# Mutating a minibinder against a GTA-gp10 family protein

The binder covers a largely helical surface of a GTA-gp10 family protein from Dethiosulfovibrionaceae, where hydrophobic side chains lie among charged ones. It is an 89-residue minibinder that meets this surface mainly through helices 3 and 4.

Target: MEIKLNGKEYAVRYPINSIRLLERQLGRSVFGIFKDIETGNVSFDLMVSVIWAGIIHSNHALTVEAVSQWLEAVHNIAEVFAGCAREFSEACTSRLGVSDKESEPEKN

Starting binder: VTEEDLEEIIELLRRRARGMSPESQRAFEEVVREIEELMKDEEKFRKFLRLFDIFYDYFERLLRGPTPSEFAFRMILANMKVALVLVKL

Predicted starting complex, target first:
Amino acid sequence: MEIKLNGKEYAVRYPINSIRLLERQLGRSVFGIFKDIETGNVSFDLMVSVIWAGIIHSNHALTVEAVSQWLEAVHNIAEVFAGCAREFSEACTSRLGVSDKESEPEKN
Amino acid sequence: VTEEDLEEIIELLRRRARGMSPESQRAFEEVVREIEELMKDEEKFRKFLRLFDIFYDYFERLLRGPTPSEFAFRMILANMKVALVLVKL
Repeated sequence: MEIKLNGKEYAVRYPINSIRLLERQLGRSVFGIFKDIETGNVSFDLMVSVIWAGIIHSNHALTVEAVSQWLEAVHNIAEVFAGCAREFSEACTSRLGVSDKESEPEKN
Repeated sequence: VTEEDLEEIIELLRRRARGMSPESQRAFEEVVREIEELMKDEEKFRKFLRLFDIFYDYFERLLRGPTPSEFAFRMILANMKVALVLVKL
């Protein structure tokens, strides 16, 4: 998935270091972040931080402040954030939520 | 993404919820109630379906594959909640 910010295309990815940086930025664990989302506690700080963490892998100099400013020109920030949230969720699921592959996916 | 696609995902979630903790079952029921309330507003429901489309393939892969862990189940609910919250903005 890619997003366009400030005239540049960014690949959205959440390698472990980006997840760690997101946790530091928000002051809570990945589990706490998802609990906030699950309860509907979605602030601008959360949205901007998740988007920032999704692109920090390509340029370590990116700041939350710069991303905030660039998002002001974005027509539909809700779709940008939703796409990043999907990528973040997939990254966390693949690393933390693996089902036992020996288990049957559906039982009779 | 159609209303039928949404109903399919909800049914798959309902089946999985039976094997989850009471907390996870309550979280699922809350999401369903919010969607049902949203359906009363045609414009907001159309916006919800557009946002839901972003997640549809991800949800389908998880729910049609091996039984998701309770963590993965709650991640799906959290992403449904993203769409519900963002429609109101």

All structures and binding effects here are computed, not measured. Each round mutates the baseline, the best design so far, and only improvements carry forward.

## Round 1: P66->K, T67->H

Q: Should P66->K with T67->H be considered a gain-of-binding variant?

A: Yes, it is predicted to gain binding and becomes the baseline. Neither loop position holds a steady target contact before or after, though binder F71 now reaches target T93. The contacts offer little explanation.

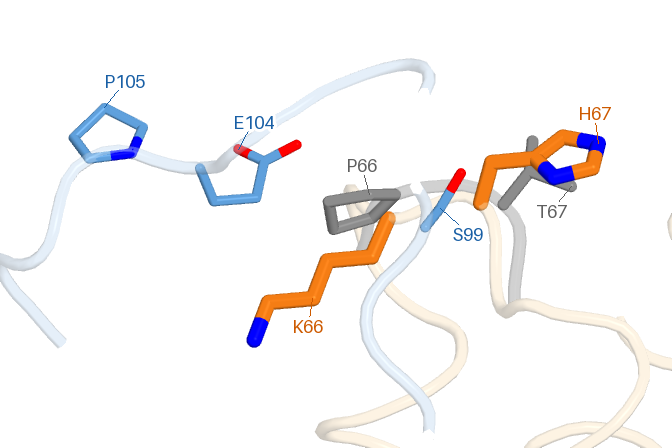
P66->K and T67->H near target S99, E104 and P105, with old side chains gray, new ones orange and target residues blue. These views use one predicted model apiece and draw its polar contacts as dashes; the text follows the consensus of the predictions, so the two can differ.

## Round 2: A78->K

Q: True or false: A78->K strengthens binding to the target.

A: False; predicted binding gets weaker. On helix 4, alanine only grazes the target, whereas lysine lies against target F34 and forms a salt bridge with E38. However, binder F71, M75 and V82 each lose a contact, suggesting that the long side chain disturbs the helix's seating.

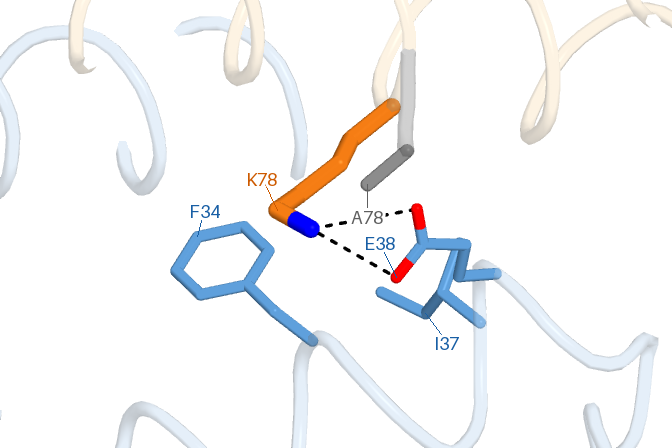
A78->K beside target F34, I37 and E38.

## Round 3: E23->R, F55->Y, K81->A

Q: How do E23->R, F55->Y and K81->A affect recognition of the target?

A: Predicted recognition suffers badly, and no reliable binding arrangement emerges. In the baseline, E23 on helix 2 has no steady contact, F55 on helix 3 meets target A82 and R86, and K81 on helix 4 meets target E38. No single mutation can be blamed.

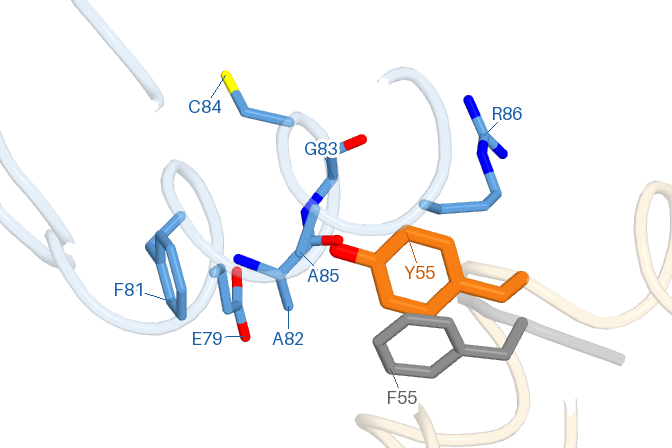
F55->Y near target A82, A85 and R86, with the variant overlaid on the baseline's pose.

## Round 4: F71->L, A72->E

Q: Give a verdict on F71->L with A72->E: tighter, looser, or same binding?

A: Looser, by prediction. On helix 4, F71 touches target F31, C92, T93 and L96; leucine keeps only F31 and L96. Glutamate reaches target T93 and G97, where alanine merely brushed T93, but apparently cannot compensate.

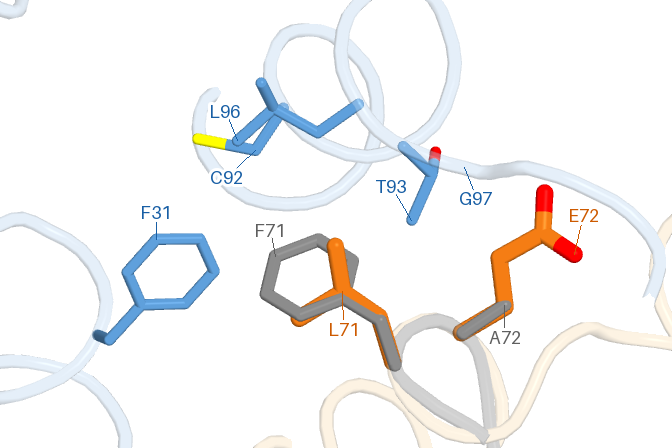
F71->L and A72->E among target F31, C92, T93, L96 and G97.

## Round 5: Y58->R, R61->S, K81->M

Q: Explain what Y58->R, R61->S and K81->M do to binding.

A: They are predicted to impair it severely. On helix 3, Y58 spans target R86, S89 and E90 and hydrogen-bonds to the S89 backbone. Arginine retains only E90, taking over the salt bridge lost with binder R61, while M81 preserves contact with target E38. Relocating the charge apparently cannot replace the ring's broad contact, though the effects are entangled.

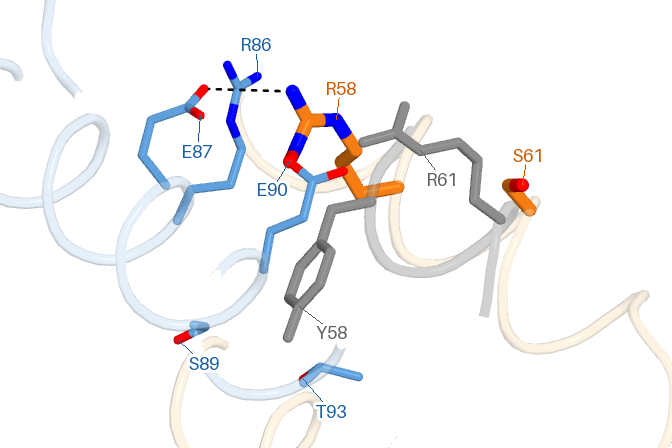
Y58->R and R61->S facing target R86, S89 and E90.

## Round 6: Y58->H

Q: What does Y58->H do to binding?

A: It weakens predicted binding. Histidine still touches target R86, S89 and E90 and hydrogen-bonds to S89, so the contacts leave the loss unexplained.

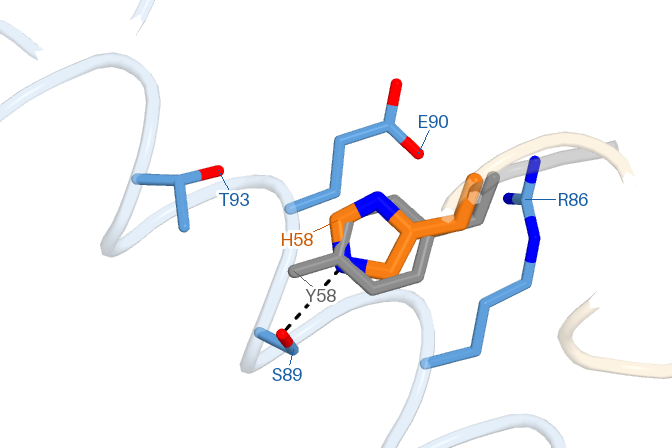
Y58->H against target R86, S89, E90 and T93.

## Round 7: L51->I

Q: Should L51->I be considered a gain-of-binding variant?

A: No, predicted binding is neutral. On helix 3, leucine skims target E79 and A82, and isoleucine skims only A82. Such marginal contact probably makes the branching unimportant.

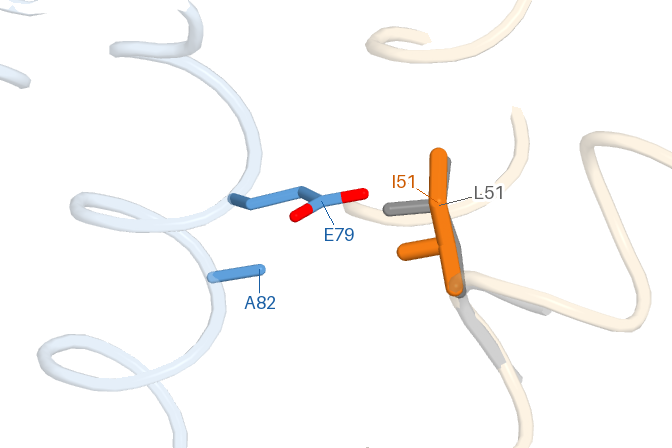
L51->I near target E79 and A82.

## Round 8: L62->F, K66->L

Q: True or false: L62->F with K66->L strengthens binding.

A: False; computed binding gets weaker. Neither original residue has a steady contact. Phenylalanine on helix 3 reaches target T93 and the loop leucine grazes target S99, but binder Y58 loses its hydrogen bond to the target S89 backbone. The added bulk may displace that neighbouring ring.

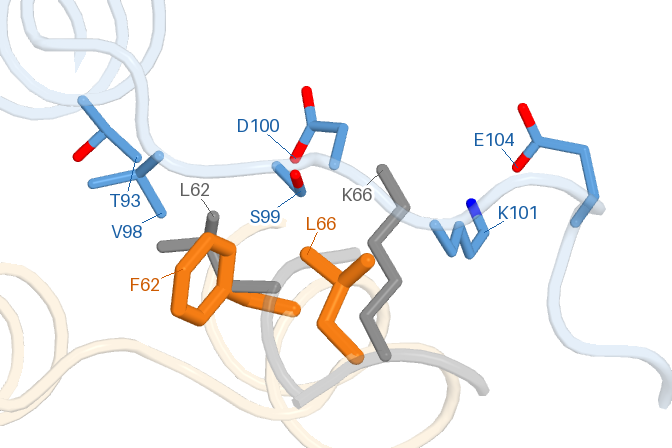
L62->F and K66->L near target T93, S99 and D100.

## Round 9: R61->N, M75->Y

Q: Could you help me understand how R61->N and M75->Y affect recognition?

A: Recognition is predicted to suffer greatly, and the binder cannot be placed with confidence. The mutations remove R61's salt bridge to target E90 and put a large ring on helix 4, where methionine met target F34 and T93. Lost charge pairing, crowding or both could be responsible.

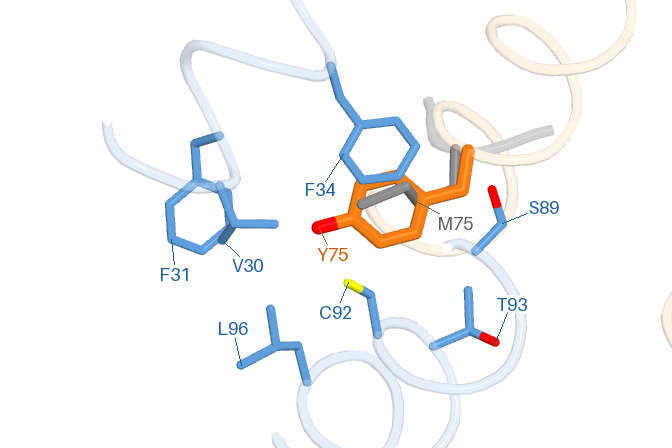
M75->Y among target F34, S89, C92 and T93.

## Round 10: R74->F

Q: Give a verdict on R74->F: tighter, looser, or same?

A: About the same, as modelled. This helix 4 position trades a salt bridge with target E38 for packing against target F34, K35 and E38. The two kinds of interaction seem roughly interchangeable here.

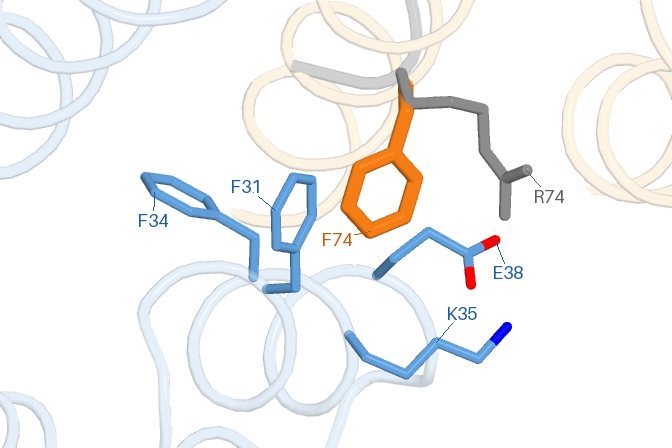
R74->F beside target F34, K35 and E38.

## Round 11: F71->L

Q: Explain what F71->L alone does to binding.

A: It impairs predicted binding. Leucine again keeps target F31 and L96 but loses C92 and T93. This mutation suffices for a loss without A72->E, probably because leucine cannot span the hydrophobic patch as the ring does.

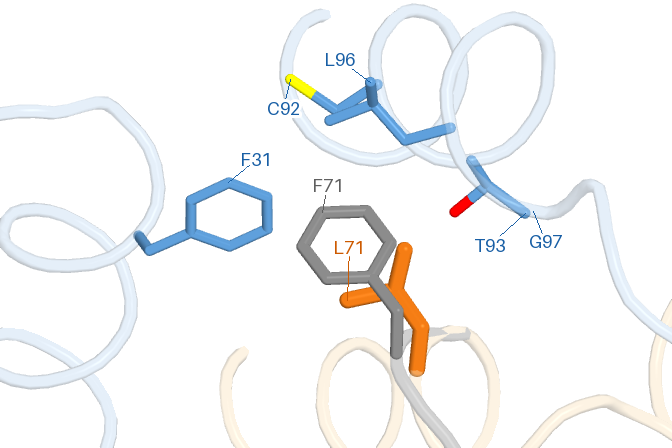
F71->L among target F31, C92, T93 and L96.

## Round 12: F55->Y, A78->V, N79->M

Q: What do F55->Y, A78->V and N79->M do to binding?

A: They weaken predicted binding. Tyrosine keeps target A82 and R86 and adds a hydrogen bond to the A82 backbone, while valine presses more fully on target F34, I37 and E38. On helix 4, methionine replaces N79's hydrogen bond to target S89 with packing on A85 and S89. Leaving that hydroxyl without its partner may be costly, but no mutation is isolated.

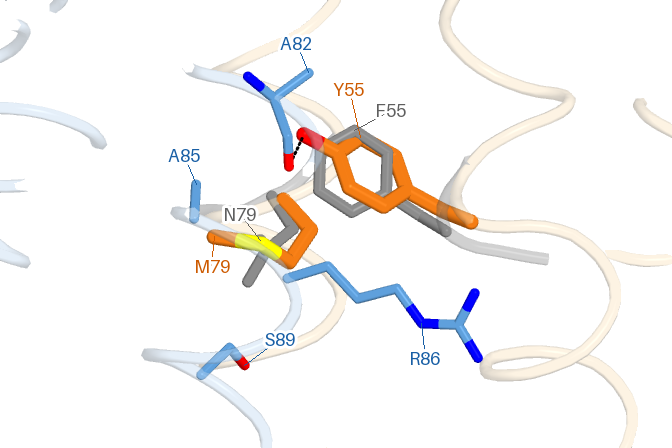
F55->Y and N79->M near target A82, A85, R86 and S89.

## Round 13: F71->I

Q: Should F71->I be considered a gain-of-binding variant?

A: No, it is expected to lose binding. Isoleucine retains only target F31, giving up C92, T93 and L96. As with leucine, hydrophobicity without the ring's reach seems insufficient.

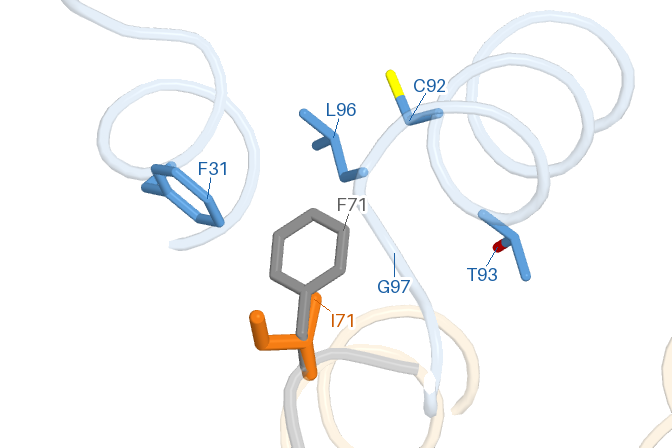
F71->I among target F31, C92, T93 and L96.

## Round 14: F55->E, G65->K, L89->Y

Q: True or false: F55->E, G65->K and L89->Y together strengthen binding.

A: False; predicted binding gets much weaker. Glutamate keeps target R86, without a salt bridge, and loses A82. The two loop mutations give up only glancing contacts with target E104 and M47. Putting a charge where a ring covered a nonpolar spot is a plausible but unproven cause.

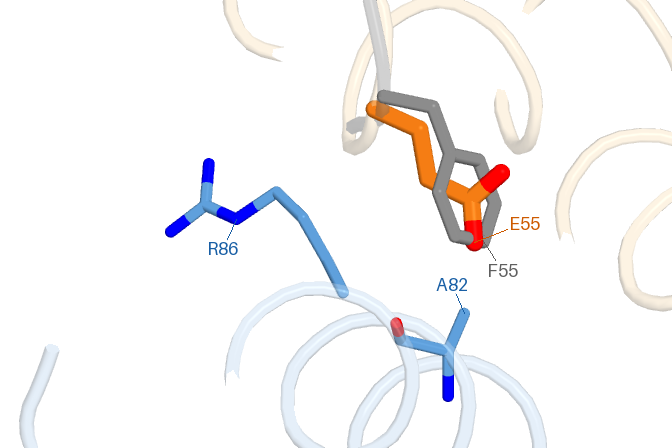
F55->E beside target A82 and R86.

## Round 15: M75->V

Q: How does M75->V affect recognition of the target?

A: Predicted recognition improves greatly, making this the baseline. Valine keeps target F34 and T93 and adds S89. Binder F71 now also reaches target V30 and F34, and binder A78 meets target I37. The compact side chain probably lets helix 4 settle closer.

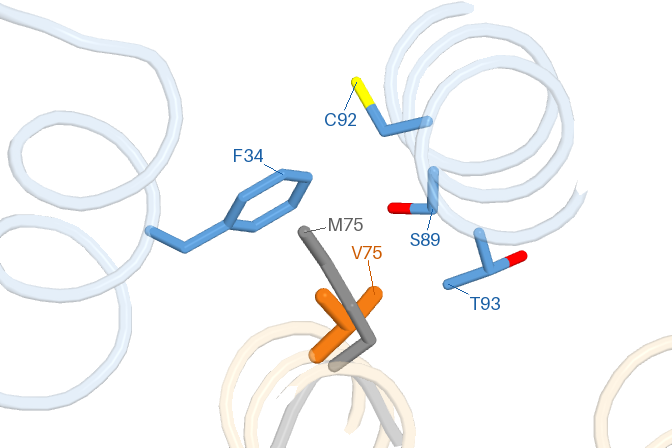
M75->V among target F34, S89, C92 and T93.

## Round 16: Y58->H, G65->K, A72->E

Q: Give a verdict on Y58->H, G65->K and A72->E: tighter, looser, or same?

A: Tighter, by prediction, and all three carry forward. Histidine keeps target S89, E90 and the baseline's hydrogen bond to T93, but loses R86 and the S89 backbone bond. Lysine grazes target V98 and D100, where glycine had no steady contact, and glutamate adds target G97 to alanine's T93 contact. Each mutation appeared earlier in a losing variant, so the combination or the V75 background may matter.

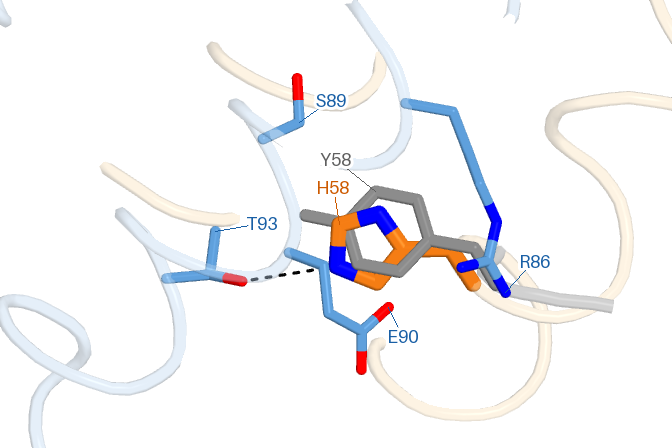
Y58->H facing target R86, S89, E90 and T93.

## The resulting design

The best design carries Y58->H, G65->K, P66->K, T67->H, A72->E and M75->V. It is predicted to bind far better than the start, with a confidently modelled interface in which binder K66 and H67 now hydrogen-bond to target D100.

Final binder: VTEEDLEEIIELLRRRARGMSPESQRAFEEVVREIEELMKDEEKFRKFLRLFDIFYDHFERLLRKKHPSEFEFRVILANMKVALVLVKL

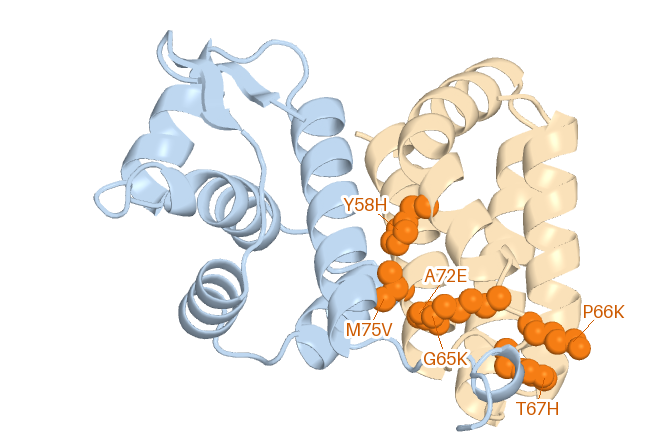
The final complex, with the target pale blue, the binder pale orange and mutated side chains as orange spheres.

## What this target wants

The predictions favor phenylalanine at binder position 71, spanning target V30, F31, F34, C92, T93 and L96, beside a compact valine at 75. Alanine suits binder position 78, while 74 accepts arginine or phenylalanine.

Binder position 58 seems to want a ring that can hydrogen-bond: tyrosine or, in the final context, histidine. The predictions also favor retaining binder F55 over target A82, R61 paired with target E90, and N79 bonded to target S89, although these were changed only in combinations.

They disfavor leucine or isoleucine at 71, lysine at 78 and, less certainly, tyrosine at 75 or glutamate at 55. Added contacts appear to help only when the neighbouring packing and hydrogen bonds largely survive.